# Exploring a minibinder for an Imm3 family immunity protein

The target is an Imm3 family immunity protein from Paenibacillus: MEIWSYEEASEIVRENFDQSLALGLNVTQSVERALYEFETVIEANELEKLMIYIILVKLSVEHNEVRPDVSDEFFKLTEADILLHTLNQFEDAELNIVKKEIEEIRRRLFRVT

The starting binder has 63 residues: NEEDEEEIEELEEIVDEIVEVGRETGDPSLAADIFMQTFGGNKLARILYRIFMKRLMEVMAAQ

This is the structural model for those sequences.
């Protein structure tokens, strides 16, 4: 599979997550399933890894249940020096959207801690 | 590889037992917990999880 746009990644990951909830899995299990299903993409591509973690944390925050291991990885991936290299790979049209989402998620997670 | 494929075939029977727990109880979350307790940390857990989830979805849809 080739590199997803952020919009494509959002649709794919949300659909997978929603399917897990509809099946009867809880949020923690739904995130676990997504990590297993997207493992190859995560291991192969740092940009898609970042997108998947942004989306999974966003979904987790929406459901008020965030796994510490997932939020920890999100914080590592969005540290300024690491993030700079990854963000340069986004199309300009998506870059501002992604930055805003990262900032909002970080704000929400810091407020909860 | 061929060694991993043989081990997967051996472990699939256990996967089917866990799927059956989900079917019998009507509780896929319980089956998922049992899967993670059984195979968490196994080098083949990711491949087995895909098999597990596919079969679990099939049996839960048939209910």
């Amino acid at each position: 599979m080739e590199i997803w746009s952020y919009e494509e990644a959002s649709e794919i990951v949300r659909e997978n997550f929603d399917q897990s909830l509809a099946l009867g899995l809880n949020v923690t299990q739904s995130v676990e399933r997504a990590l297993y299903e997207f493992e190859t993409v995560i291991e192969a591509n740092e940009l898609e890894k970042l997108m998947i973690y942004i989306i999974l944390v966003k979904l987790s925050v929406e459901h008020n249940e965030v796994r510490p291991d997932v939020s920890d990885e999100f914080f590592k991936l969005t540290e300024a020096d690491i993030l700079l290299h990854t963000l340069n790979q986004f199309e300009d049209a998506e870059l501002n959207i992604v930055k805003k989402e990262i900032e909002e998620i970080r704000r929400r997670l810091f407020r909860v801690t | 590889n061929e060694e991993d494929e043989e081990e997967i075939e051996e472990l699939e029977e256990i996967v089917d037992e866990i799927v059956e727990v989900g079917r019998e109880t009507g509780d896929p979350s319980l089956a998922a917990d049992i899967f993670m307790q059984t195979f968490g940390g196994n080098k083949l857990a990711r491949i087995l999880y895909r098999i597990f989830m596919k079969r679990l979805m099939e049996v839960m849809a048939a209910q």

The site is mostly helical. On the target, L23, L25 and Y36 offer nonpolar surface among the polar Q19, Q29, E32, R33, E37 and E39. The binder faces them with its second and third helices.

All structures and outcomes here are computed, not measured: each effect comes from comparing predicted interfaces. Each mutant carries replacements in the binder and is compared with the parent, the best design so far.

## 1. Positions 29, 50, 57 and 60

What follows from changing S to L at position 29, R to H at 50, M to N at 57 and M to W at 60?

Result: The mutant is predicted to bind much more weakly and cannot be placed reliably. In the parent, S29 and R50 hydrogen-bond to target Q29 and E37, respectively, and both methionines touch target L23. No single replacement can be blamed.

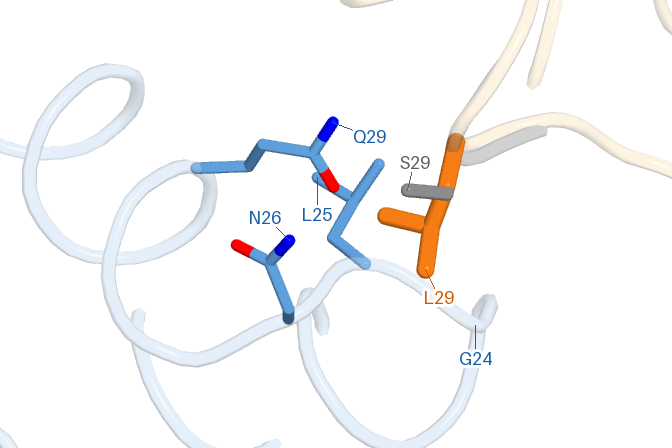
S (gray) to L (orange) at position 29, overlaid on the parent's pose, with target N26 and Q29 in blue. Dashes in these pictures mark polar contacts in a single prediction; some don't hold up in repeat predictions, and the text doesn't count them.

## 2. Positions 45 and 53

How does helix 3 take A to M at position 45 with M to L at 53?

Result: Binding is much less likely, by the model, and the docking is uncertain. The parent's A45 grazes target Y36, while its M53 rests on target L25 and R33. Methionine may crowd the tyrosine, or leucine may fit poorly.

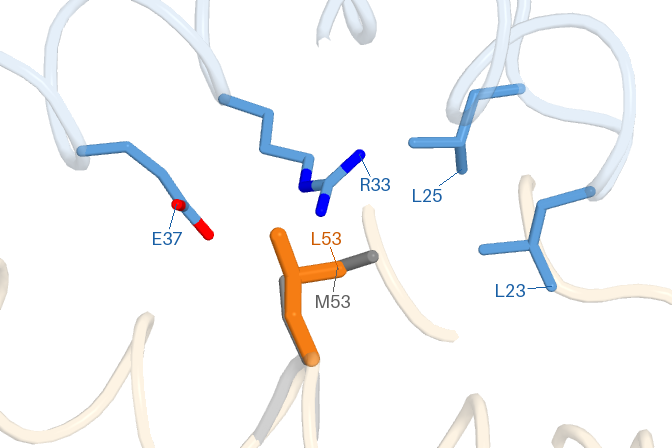
M to L at position 53, overlaid on the parent's pose, near target L25 and R33.

## 3. Position 50

Does R to Y at position 50, in helix 3, matter?

Result: Predicted binding is about the same, and the parent stays. Arginine hydrogen-bonds to the backbone of target E37, whereas tyrosine finds no lasting contact, so that bond seems dispensable.

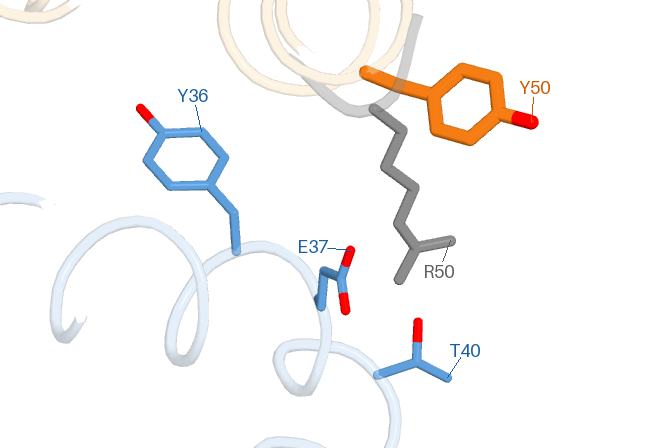
R to Y at position 50, beside target Y36 and E37.

## 4. Position 46

What about R to M at position 46, one turn earlier?

Result: This mutant is predicted to bind more weakly, with no dependable placement. Binder R46 lies against target Y36 and forms salt bridges with target E39 and E43. Uncharged methionine cannot form such bridges, which probably contributes.

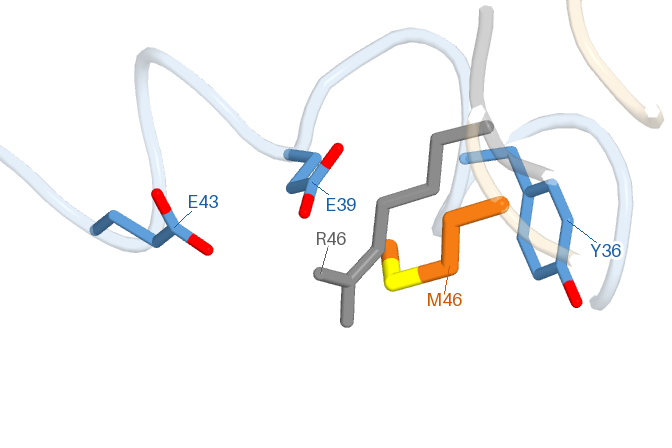
R to M at position 46, with target Y36, E39 and E43.

## 5. Positions 32 and 53

What comes of A to L at position 32 with M to S at 53?

Result: The pair is predicted to diminish binding greatly, leaving the complex ill defined. Leucine may fit badly where binder A32 meets target Q29, and serine is probably too short to replace methionine against target L25 and R33.

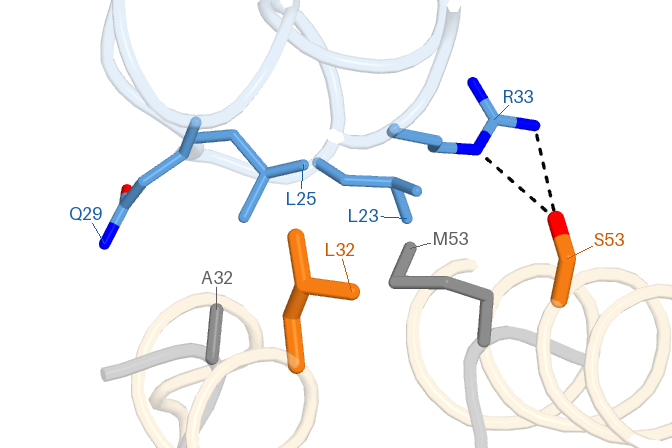
M to S at position 53 and A to L at 32, with target L25, Q29 and R33.

## 6. Positions 28, 46, 49 and 53

What if we change P to D at position 28, R to K at 46, Y to H at 49 and M to Y at 53?

Result: By the model, this mutant is far less likely to bind, and no trustworthy arrangement emerges. The replaced residues span the site, from binder P28 on target L23 and G24 to binder Y49 on target R33 and Y36, so the cause cannot be localized.

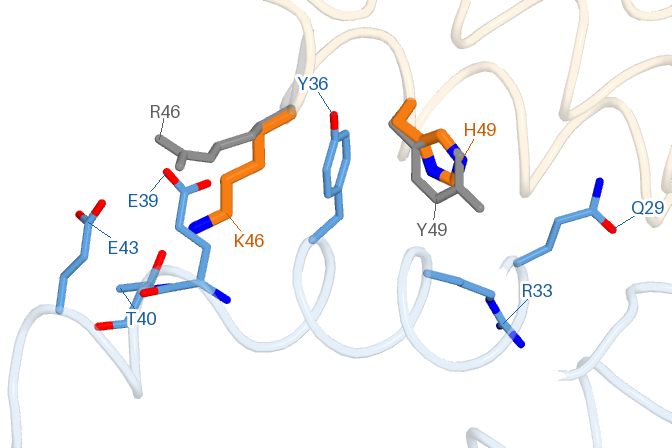
R to K at position 46 and Y to H at 49, overlaid on the parent's pose, with target R33, Y36 and E39.

## 7. Position 45

What does A to G at position 45, the removal of one methyl group, do?

Result: It is predicted to boost binding, and the mutant becomes the parent. Alanine brushes target Y36, while glycine makes no consistent contact. Elsewhere, binder R50 gains a salt bridge to target E39 and binder M57 reaches target L25, though binder P28 and R46 lose some packing. The extra room may let helix 3 settle differently.

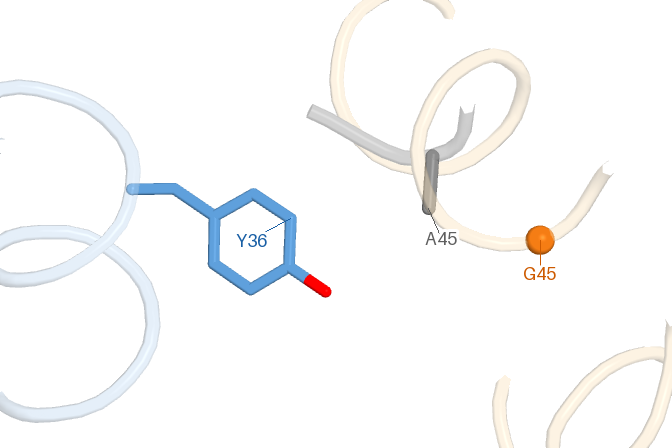
A to G at position 45, beside target Y36.

## 8. Positions 28, 32, 50 and 60

How does the binder fare with P to K at position 28, A to L at 32, R to Q at 50 and M to R at 60?

Result: It is predicted to bind far more weakly, and its placement is unresolved. Glutamine cannot keep the salt bridge to target E39, and positive charges replace nonpolar side chains beside target G24 and L23. Either could hurt, as could leucine beside target Q29.

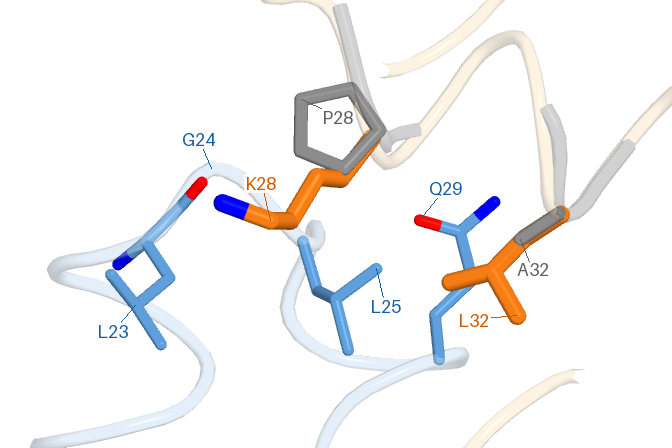
A to L at position 32 and P to K at 28, overlaid on the parent's pose, near target G24 and Q29.

## 9. Positions 13, 32, 39 and 53

What happens with E to P at position 13, A to H at 32, F to L at 39 and M to I at 53?

Result: The mutant is predicted to bind much more tightly, and all four replacements pass into the new parent. Where alanine touched target Q29, binder H32 lies against target L25 and E32, a mixed surface that may suit its polar ring. Binder I53 only skims target L23 and R33, binder L39 grazes target Y36, and binder P13 has no stable contact. Histidine is a plausible contributor, but it is not tested alone.

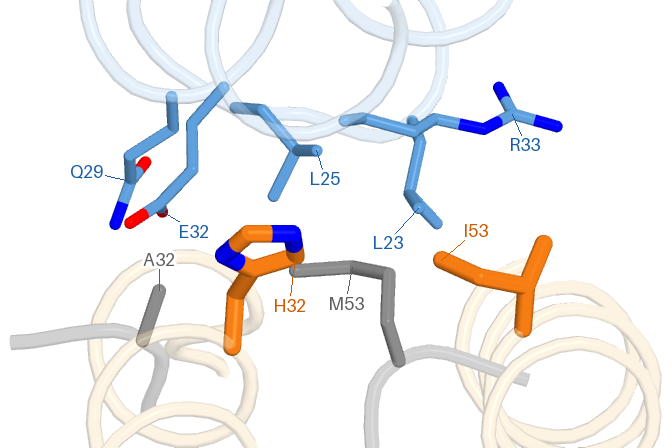
A to H at position 32 and M to I at 53, with target L23, L25, E32 and R33.

## 10. Position 54

Does reversing a charge in helix 3, K to E at position 54, change anything?

Result: Predicted binding hardly moves, so the parent is kept. Neither side chain steadily engages the target.

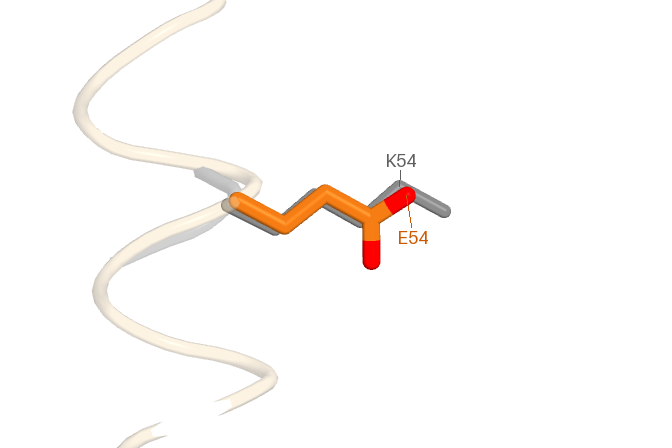
K to E at position 54, with no target residue close enough to draw.

## 11. Position 8

What is the effect of I to V at position 8, in helix 1?

Result: The replacement is predicted to diminish binding. Neither residue has a lasting target contact, so the interface offers no explanation.

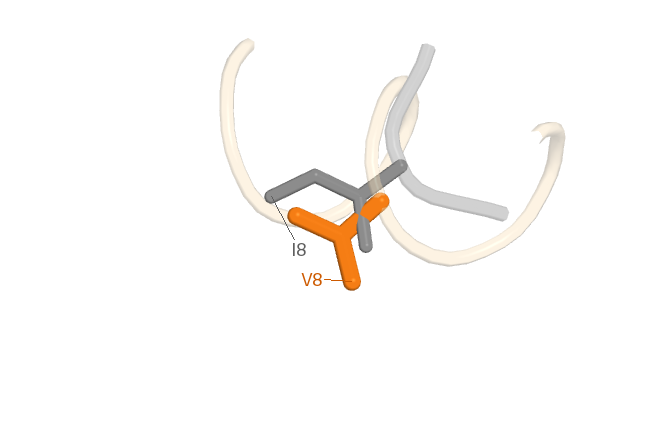
I to V at position 8, with no target residue nearby.

## 12. Position 35

How does F to M at position 35, in helix 2, turn out?

Result: Binding becomes much less likely, by the model. Phenylalanine touches target Y36 only lightly, but methionine loses that touch, and the backbone hydrogen bonds that the parent's G45 and R46 make to this tyrosine vanish too. The ring may brace the binder around it.

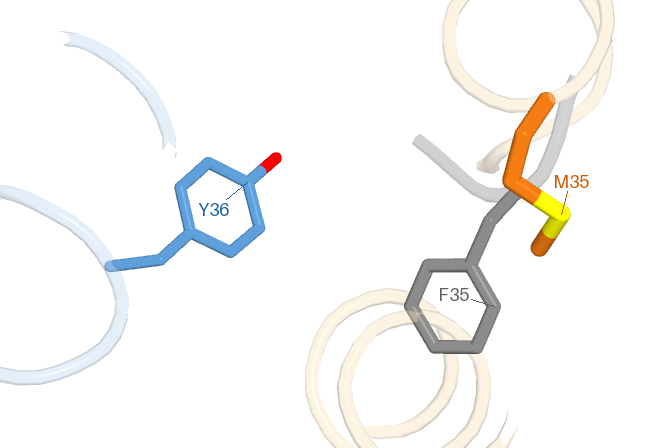
F to M at position 35, near target Y36.

## 13. Position 57

What does M to R at position 57, in helix 3, bring?

Result: The mutant is predicted to bind more weakly. Methionine contacts target Q19 and L23, while arginine keeps only L23. A charge may be unwelcome beside that leucine.

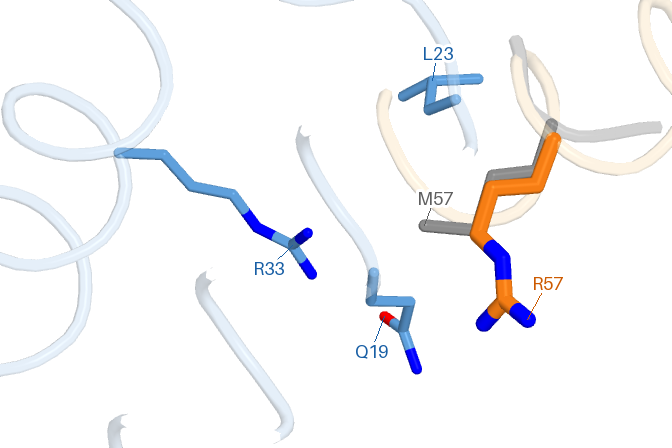
M to R at position 57, with target Q19, L23 and R33.

## 14. Positions 29 and 46

What about S to N at position 29 with R to K at 46?

Result: Together they are predicted to diminish binding. Binder N29 keeps the hydrogen bonds to target Q29 and adds one to the backbone of target G24. Binder K46 retains arginine's contacts, including the salt bridge to target E39. The contacts do not explain the decline.

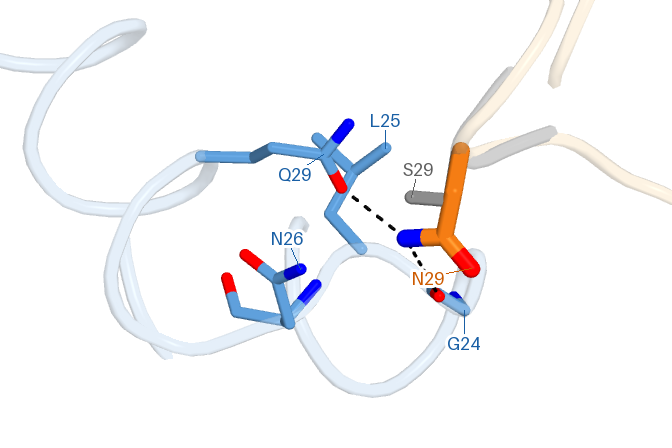
S to N at position 29, with target G24 and Q29.

## 15. Position 17

Does E to A at position 17, in helix 1, make a difference?

Result: The mutant is about as likely to bind, by the model, and is not carried forward. Neither residue holds a contact with the target.

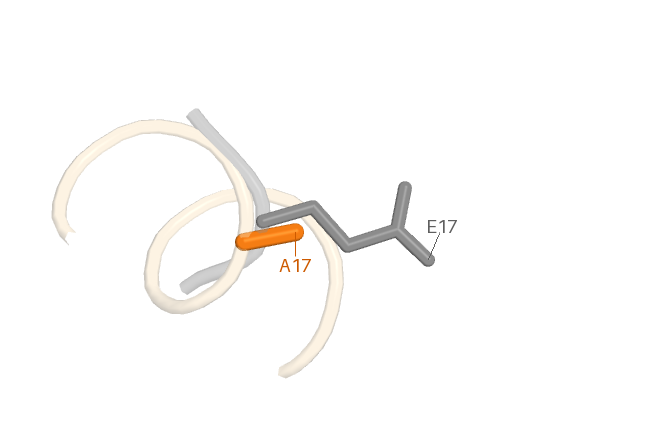
E to A at position 17, with no target residue in range.

## 16. Positions 35, 40, 53 and 56

What follows from F to E at position 35, G to K at 40, I to G at 53 and L to K at 56?

Result: The mutant is predicted to bind much more weakly, without a convincing docked structure. In the parent, the loop residue G40 hydrogen-bonds through its backbone to target Y36, and binder L56 covers target L23. Altering that loop while removing three nonpolar side chains may disturb both fold and interface.

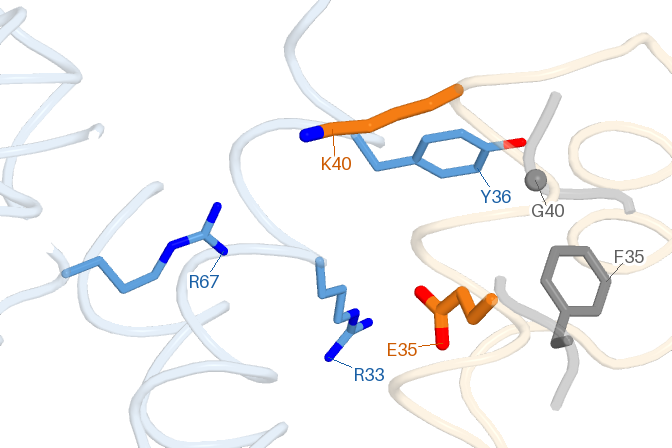
G to K at position 40 and F to E at 35, overlaid on the parent's pose, with target R33, Y36 and R67.

## 17. Positions 41 and 53

What comes of G to E at position 41 with I to F at 53?

Result: The pair is predicted to boost binding, and both enter the parent. Where isoleucine made only glancing contact, binder F53 spreads across target Q19, S20, L23 and R33. Loop position 41 has no regular contact before or after, so the ring's broad packing is the likelier cause, though it is not isolated.

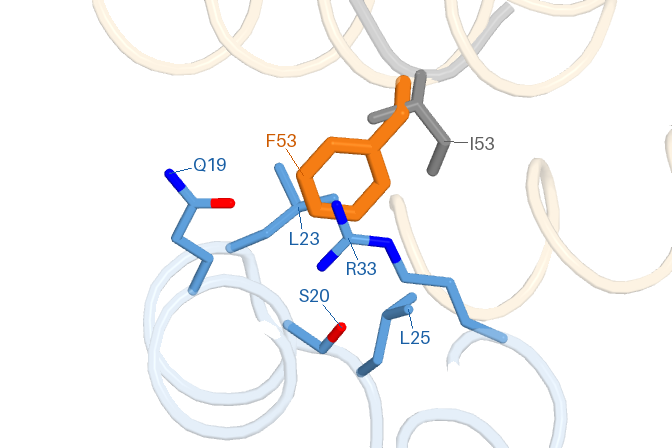
I to F at position 53, among target Q19, S20, L23 and R33.

## 18. Positions 29, 39, 53 and 60

What happens with S to G at position 29, L to E at 39, F to L at 53 and M to E at 60?

Result: By the model, the mutant is much less likely to bind. Binder G29 keeps only the backbone bond to target Q29, and binder L53 retains only target R33. The glutamate at 60 scarcely reaches target L23, while the one at 39 still grazes target Y36. These losses probably add up.

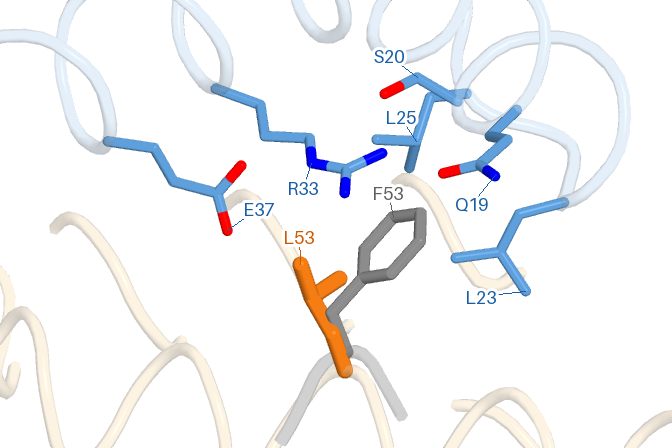
F to L at position 53, with target Q19, S20, L23 and R33.

## The best design

Mutant 17 is best overall and is predicted to bind much more tightly than the start: NEEDEEEIEELEPIVDEIVEVGRETGDPSLAHDIFMQTLGENKLGRILYRIFFKRLMEVMAAQ

It differs from the start by carrying P13, H32, L39, E41, G45 and F53.

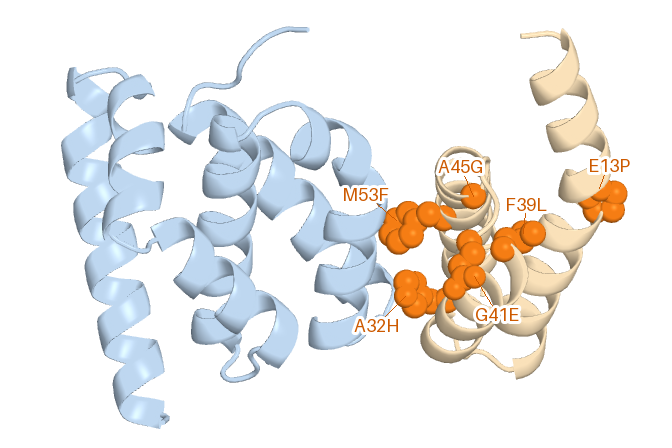
The final complex, with the target pale blue, the binder pale orange and side chains that differ from the start as orange spheres.

## What this target wants

The predictions favor a close fit around target Y36, with backbone hydrogen bonds from binder G40, G45 and R46 and packing from binder M36 and Y49. Single replacements support glycine at 45, phenylalanine at 35 and arginine at 46, which pairs with target E39.

Around target L23, they favor nonpolar binder residues: P28, L56, M57, M60 and a broad phenylalanine ring at 53. Near target Q29 and E32, they favor hydrogen bonding from binder S29, H32 and D33. These preferences are less certain, since most rest on contacts or combined replacements.

Binder positions 17, 50 and 54 tolerate the replacements tried. The predictions argue against removing the ring at 35 or the charge at 46, placing arginine at 57, or shortening isoleucine at 8. More tentatively, they disfavor leucine at 32 or 53, very small residues at 53, and new charges beside target L23.